The target is an SCP2 domain-containing protein from Wenzhouxiangella marina, or possibly just one domain of it. The binding site lies where helices meet strands and loops, and many of its side chains are hydrophobic. The binder is a nanobody, numbered sequentially along its chain. Nothing here is measured: structures and binding effects alike are computed.

Target sequence: MPSHFHPDKIRDINATVRYVITGQGVWNITVSGGRVIVDQSDRPADATITMSAEDFMGLQSGTLNPMTAFMAGRVAIQGDLDTVLRFQSVFGQ

Starting nanobody: QVKLQESGGGLVQPGGSLRLSCASSVPVSSILEMGWYRQAPGKQRELVAGILIDGITNYADSVKGRFTISRDDAKNTVFLQMNSLTTEDTAVYYCNALRIFGFLLGNYWGQGTQVTVSS

Backbone model:
């Protein structure tokens, strides 16, 4: 998949995805009005992705395989899955 | 995995200038937010400047008007131009990147570059 951000893909997105790394922190990524906002406040999101600090560190270091973690249920996704997939398309890879 | 390499630190006199570089192993145009943090001896690491994927910048109050963050997509590099330096700017400066990879958010740090402002 392409690994580059494509600004044209965010013009019609209005959503927040919250990333929770238990014991480490929270990041809210908001796309609205063609802009991206990152903050760490406690506020509502359209979807929340949660994992433990241990699993986050393993994924970051490469000692935990992402497919293995997902298949084992170690990454939880709550809320609007379509929003998560749209964020993957816009920002991921 | 994003790898970040800082360069451009050194010794400079008060009032002088330095330009820091942070080279990225992935296209900087794909990184959600890149930034510079600094840590002086005995102090906590603090945000200096950030640049979002859409190009919007932000700065700590202590550096506004003196420091400028910029991004060069062709060079895969983020820069911090530091002007009118004072001894209070002495610190190790760290490059930071937030990247969405799949459904994960990655928070990556470089090893740092020393900036020393001294007579």
């Amino acid at each position: 998949m392409p690994s580059h951000f494509h600004p044209d893909k965010i013009r019609d997105i209005n959503a927040t995805v919250r990333y929770v790394i238990t014991g480490q922190g929270v990041w809210n990524i908001t796309v609205s009005g063609g802009r991206v906002i990152v903050d760490q406040s406690d506020r509502p999101a359209d979807a929340t992705i949660t994992m433990s600090a241990e699993d986050f560190m393993g994924l970051q270091s490469g000692t935990l395989n992402p497919m293995t973690a997902f298949m084992a249920g170690r990454v939880a996704i709550q809320g609007d899955l379509d929003t998560v997939l749209r964020f993957q398309s816009v920002f991921g890879q | 995995q994003v790898k970040l390499q800082e360069s451009g630190g050194g010794l400079v006199q008060p009032g002088g200038s330095l330009r820091l570089s942070c080279a990225s192993s992935v296209p900087v145009s794909s990184i959600l937010e890149m930034g510079w943090y600094r840590q002086a001896p005995g102090k906590q690491r603090e945000l200096v400047a950030g640049i979002l994927i859409d190009g919007i910048t932000n700065y700590a109050d202590s550096v506004k008007g003196r420091f400028t963050i910029s991004r060069d997509d062709a060079k895969n590099t983020v820069f911090l131009q530091m002007n009118s330096l004072t001894t209070e700017d002495t610190a190790v400066y760290y490059c930071n990147a937030l990247r969405i990879f799949g459904f994960l958010l990655g928070n990556y740090w470089g090893q740092g570059t020393q900036v020393t402002v001294s007579s």

At the outset, the nanobody's CDR1 and CDR2 loops rest on target residues such as Val36, Val38 and Phe91, while CDR3 reaches from Tyr19 and Trp27 to Leu59 and Phe70. Each candidate is made from the working design, the best so far, and compared with it.

The first candidate has isoleucine in place of Phe101 and tyrosine in place of Gly102, both in CDR3. In silico, its affinity improves greatly. The old residues hardly reach the target; now both rest on its Pro66, and the tyrosine also covers Met67. The binder's Ile100 gains a backbone hydrogen bond with target Gln93. Covering this hydrophobic patch probably helps, though the credit is shared. Both substitutions enter the working design.

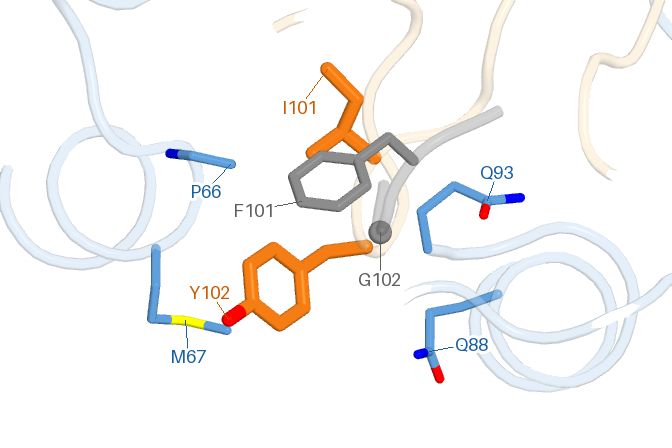
Isoleucine in place of Phe101 and tyrosine in place of Gly102, with old side chains gray, new ones orange, and target residues Pro66, Met67, Gln88 and Gln93 blue. Throughout, dashed lines are the polar contacts of just the one model drawn; the description keeps to bonds found in a majority of the models.

Swapped into the working design, arginine in place of Tyr102 is predicted to impair binding severely. Arginine keeps Pro66 but lets go of Met67, and Ile100's backbone bond to Gln93 disappears. A flexible, charged side chain seems a poor replacement for a ring on this greasy patch.

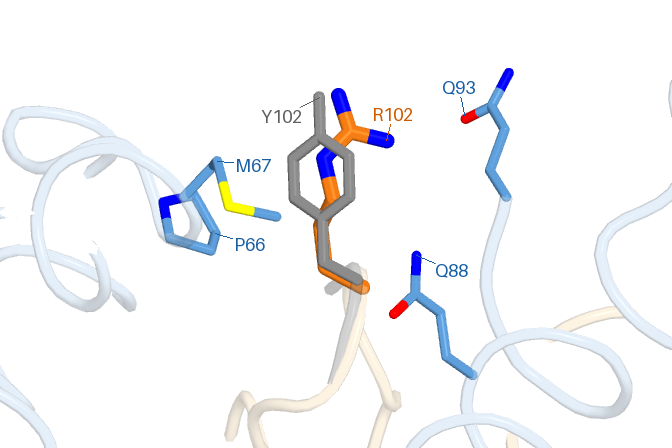
Arginine in place of Tyr102, with target Pro66 and Met67.

With valine in place of Leu32 in CDR1 and phenylalanine in place of Asp54 in CDR2, computed affinity falls sharply. The shorter valine holds the target's Phe91 but loses Ile29 and Val38. Phenylalanine keeps Phe5 and adds Ile10, but cannot make aspartate's hydrogen bond to the Val36 backbone. Ile100's bond to Gln93 also goes. Either substitution could be responsible.

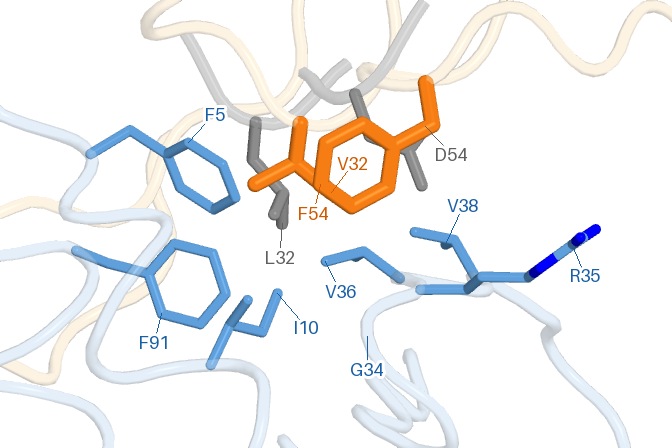
Valine in place of Leu32 and phenylalanine in place of Asp54, with target Phe5, Ile10, Val36, Val38 and Phe91.

Next comes arginine in place of Tyr102 again, with aspartate in place of Phe103. Modelled affinity declines steeply, and the nanobody has no reliable placement. Phe103 normally sits among the target's Phe70, Ile77, Val84 and Gln88, mostly nonpolar surroundings where a charge should be costly. But arginine alone already does heavy damage, so aspartate's share is unknown.

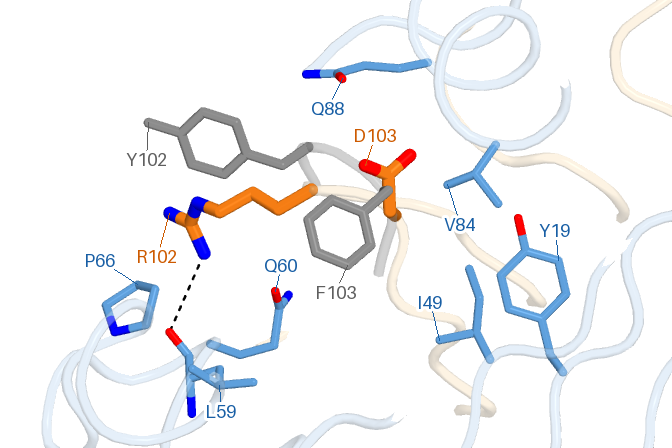
Aspartate in place of Phe103 and arginine in place of Tyr102, with target Tyr19, Pro66, Val84 and Gln88.

Putting valine in place of Leu52 in CDR2 and proline in place of Ile100 is expected to weaken binding badly. The binding arrangement becomes uncertain. In the working design, Leu52 touches the target's Val38, and Ile100 lies against Tyr19, Phe91 and Gly92. Proline stiffens the loop and lacks a backbone NH, which could upset the pairing with Gln93, though valine may contribute too.

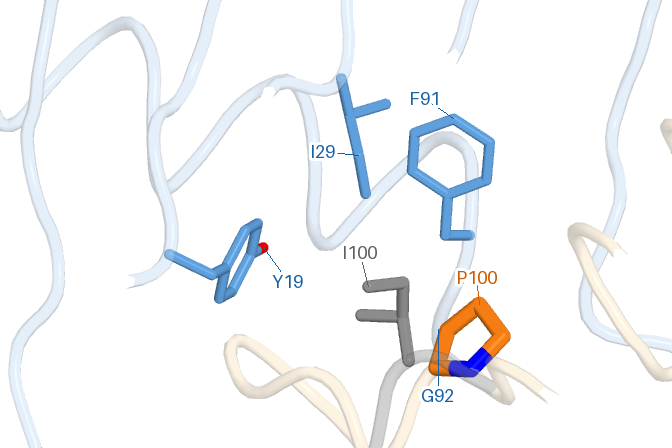
Proline in place of Ile100, with target Tyr19, Ile29, Phe91 and Gly92.

Predicted affinity following isoleucine in place of Glu33 in CDR1 and tryptophan in place of Phe103 decreases greatly. There is no trustworthy complex to inspect. Glu33 only grazes the target's Val38, whereas Phe103 is well surrounded, so a larger ring may not fit. The pair cannot establish that.

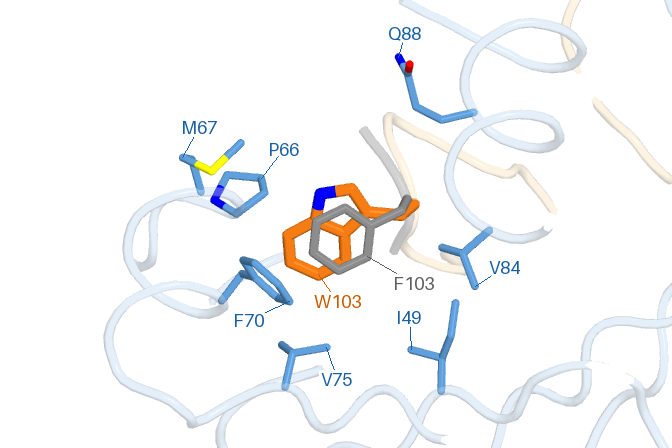
Tryptophan in place of Phe103, with target Phe70, Val75, Val84 and Gln88.

A candidate with phenylalanine in place of Ile100 and serine in place of Ile101 has far lower affinity in silico. Its position on the target is unresolved. Phenylalanine adds bulk where isoleucine meets the target's Tyr19 and Phe91, while small, polar serine offers Pro66 little cover. Both are plausible costs.

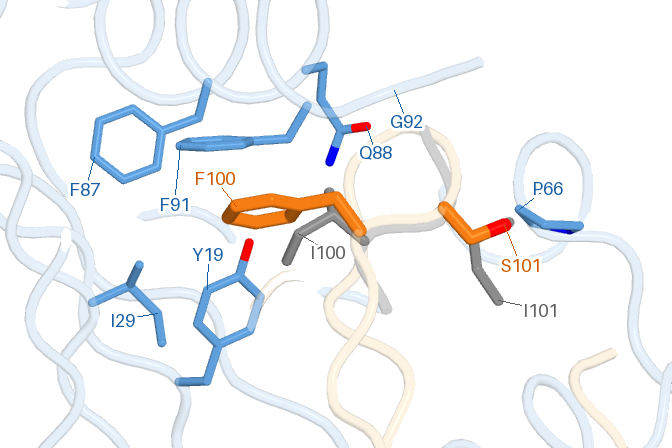
Phenylalanine in place of Ile100 and serine in place of Ile101, with target Tyr19, Pro66 and Phe91.

Introducing asparagine in place of Ser30 in CDR1 and glutamate in place of Leu98 in CDR3 strongly impairs modelled binding. No dependable structure emerges. Ser30 has a backbone-mediated hydrogen bond with the target's Gln93, and Leu98 leans on Trp27. A negative charge against that ring is a likely problem, but is not tested alone.

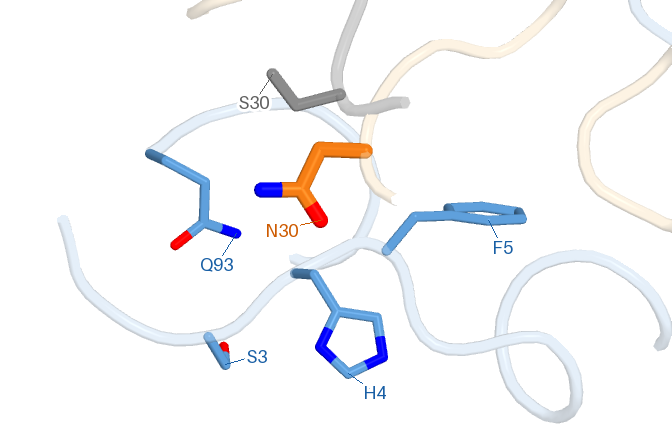
Asparagine in place of Ser30, with target Ser3, His4, Phe5 and Gln93.

With threonine in place of Ile56 in CDR2, computed affinity increases. Both residues merely brush the target's Arg35, so the local contacts do not explain the gain. Elsewhere, the binder's Asp54 settles against Val36, Tyr102 reaches Phe70, and Phe103 trades Ile77 for Leu85, hinting at a small shift in seating. Thr56 joins the working design.

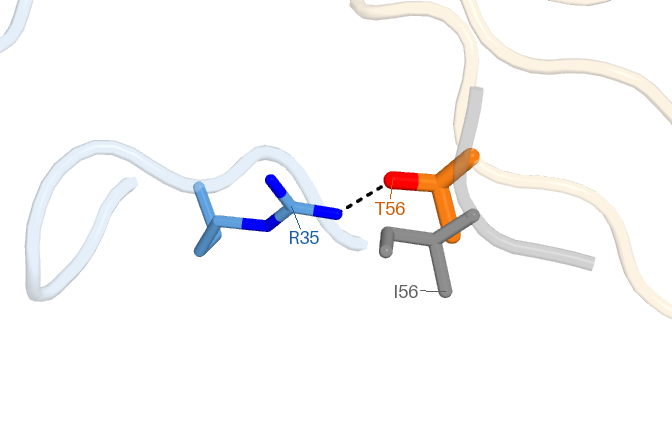
Threonine in place of Ile56, with target Arg35.

Leucine in place of Ile100, together with asparagine in place of Phe103, gives a large decline in predicted affinity. The model cannot place the binder with confidence. Asparagine puts a small polar group where a ring meets the target's Phe70, Val84 and Leu85, and leucine changes the branching beside Tyr19 and Ile29. Their effects cannot be separated.

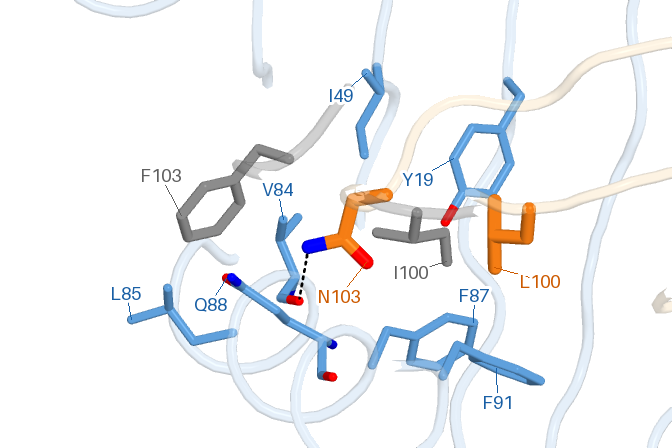
Leucine in place of Ile100 and asparagine in place of Phe103, with target Tyr19, Val84, Leu85 and Phe91.

Swapping in leucine in place of Pro27 in CDR1 and asparagine in place of Asp54 leaves expected binding about the same. Neither residue at 27 keeps in contact with the target. Asn54 still rests on Phe5 and Val36, but gives up aspartate's salt bridge with Arg35 and its hydrogen bond to the Val36 backbone. Those polar links appear dispensable, unless the leucine compensates. Neither substitution is kept.

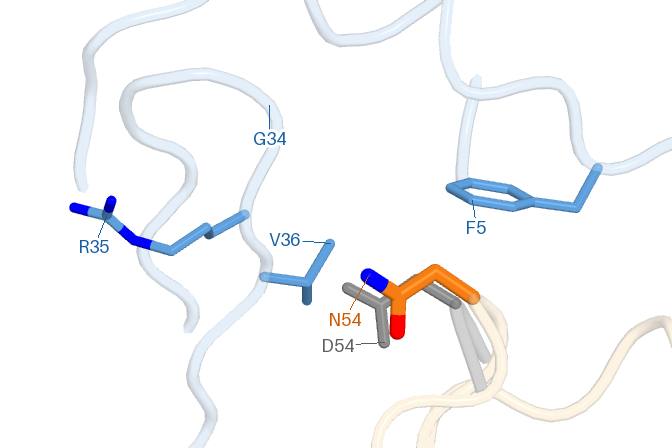
Asparagine in place of Asp54, with target Phe5, Arg35 and Val36.

Following histidine in place of Tyr108, at the end of CDR3, modelled affinity decreases. The smaller ring still lies on the target's Gln60, but farther along the interface Ile101 loses Gln93 and Tyr102 loses Phe70. Tyrosine may help position the whole loop.

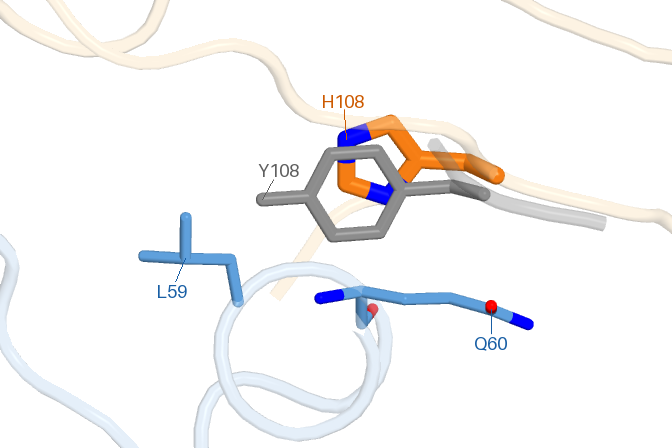
Histidine in place of Tyr108, with target Leu59 and Gln60.

With glycine in place of Tyr108, affinity declines in silico. Glycine scarcely touches Gln60, and although the binder's Val2 and Ala97 form hydrogen bonds with that residue, Ile101 slips off Pro66 and Gln93, and Tyr102 again leaves Phe70. This also fits a supporting role for the tyrosine.

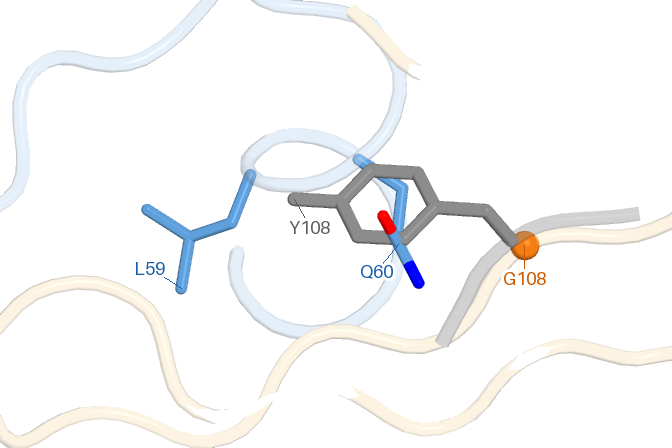
Glycine in place of Tyr108, with target Leu59 and Gln60.

Valine in place of Leu98 and tryptophan in place of Ile101 together impair predicted binding severely. Valine falls almost out of reach of the target's Trp27, which the binder's Asn107 now contacts. Tryptophan touches the same Pro66 and Gln93 as isoleucine, while its neighbors Arg99, Ile100 and Tyr102 each lose packing. Too little reach at 98, too much bulk at 101, or both may be at work.

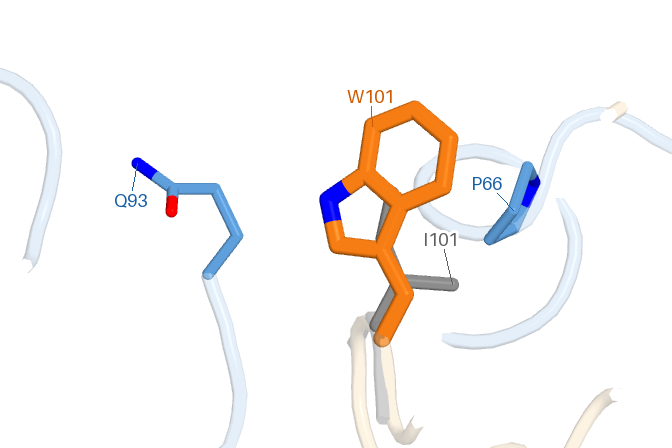
Tryptophan in place of Ile101, with target Pro66 and Gln93.

With isoleucine in place of Leu32 and threonine in place of Leu52, computed affinity rises. Ile32 keeps the target's Ile29 and Phe91 but releases Val38. Thr52 moves from Val38 to Val36, packing against it and hydrogen bonding to its backbone, while the binder's Glu33 takes over Val38. A small hydroxyl-bearing side chain plausibly suits this strand, though the gain belongs to the pair. Both are carried forward.

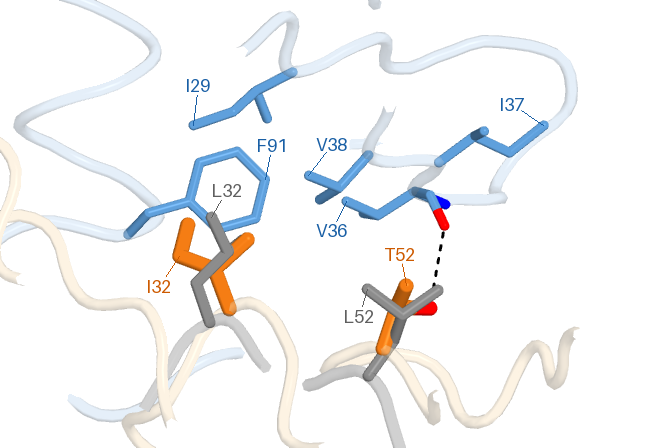
Isoleucine in place of Leu32 and threonine in place of Leu52, with target Ile29, Val36, Val38 and Phe91.

The candidate with aspartate in place of Ser30 has lower affinity in silico. Serine only skims the target's Phe91 and Gln93; aspartate rests on Gln93 and hydrogen bonds to His4. However, the binder's Asp54, Leu98 and Ile101 lose Phe5, Val38 and Leu59, respectively. The new bond and some added packing apparently fail to offset those losses.

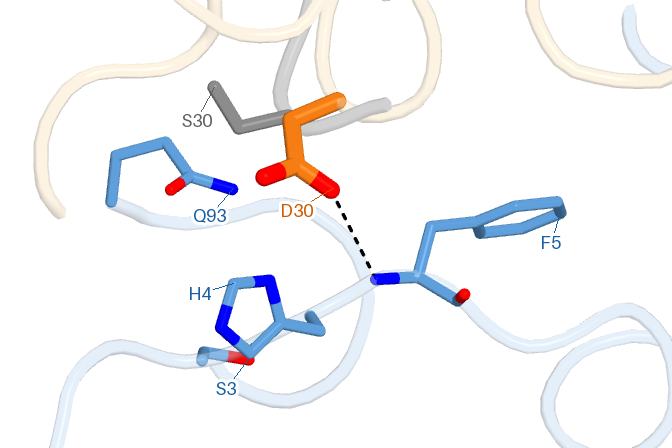
Aspartate in place of Ser30, with target His4, Phe5 and Gln93.

Swapped into CDR3, valine in place of Leu104 is predicted to weaken binding greatly. It keeps the target's Met51, Leu59 and Val75 but no longer reaches Phe70, and neighboring Phe103 loses its backbone hydrogen bond to Tyr19. Both side chains are hydrophobic, so length and shape probably make the difference.

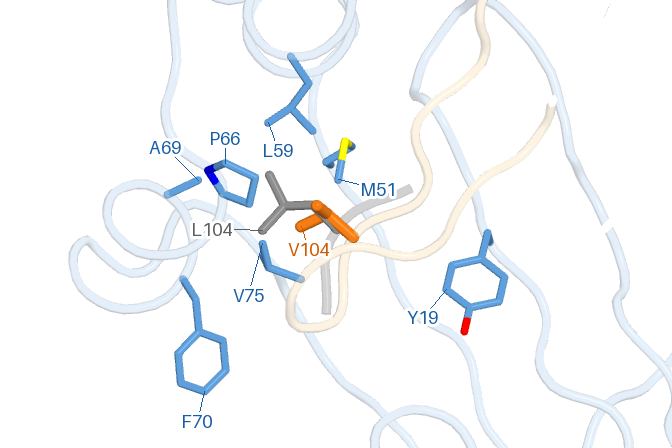
Valine in place of Leu104, with target Tyr19, Met51, Leu59, Phe70 and Val75.

With tryptophan in place of Ile100 and histidine in place of Ile101, expected affinity drops. Tryptophan keeps the target's Tyr19 and Ile29, extends to Val17, Ile49, Phe87 and Phe91, and hydrogen bonds to Gln88, but forfeits Gly92 and the backbone bond with Gln93. Histidine retains Leu59 and Pro66 while losing Gln93. The broader packing may not repay the loosened hold on the target's tail, though neither substitution is isolated.

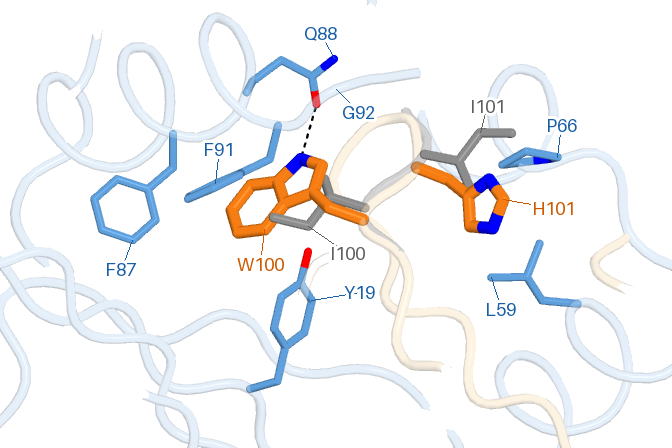
Tryptophan in place of Ile100 and histidine in place of Ile101, with target Tyr19, Leu59, Pro66, Phe87, Gln88 and Phe91.

The best design overall carries Ile32, Thr52, Thr56, Ile101 and Tyr102. It is predicted to bind far better than the starting nanobody, with a confidently modelled interface.

Final nanobody: QVKLQESGGGLVQPGGSLRLSCASSVPVSSIIEMGWYRQAPGKQRELVAGITIDGTTNYADSVKGRFTISRDDAKNTVFLQMNSLTTEDTAVYYCNALRIIYFLLGNYWGQGTQVTVSS

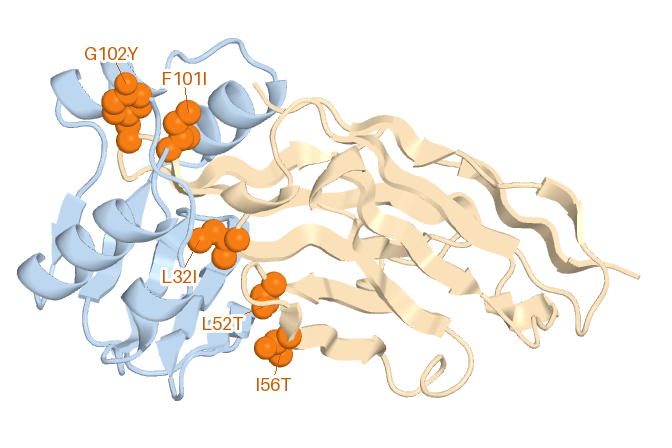
The whole final complex, with the target pale blue, the binder pale orange, and side chains that differ from the start as orange spheres.

The predictions favor a hydrophobic CDR3 whose side chains fit closely. Ile101 and Tyr102 cover the target's Pro66 and Met67, Phe103 sits among Phe70, Val84 and Leu85, and Leu104 spans Met51 to Phe70. Leu98 and Leu105 meet Trp27, and Tyr108 lies on Gln60. Ile100 packs on Tyr19 and Ile29 while pairing its backbone with Gln93. Outside CDR3, the favored combination is isoleucine at 32 against Ile29 and Phe91, threonine at 52 bonding to the Val36 backbone, and threonine at 56 on the fringe.

The predictions argue against arginine at 102, aspartate at 30, and smaller residues at 104 or 108. Changes at 98, 100 and 103 also fare poorly, though they appear only in pairs. For this target, the modelled gains favor keeping CDR3 snugly seated over adding a hydrogen bond or a bigger ring at its expense.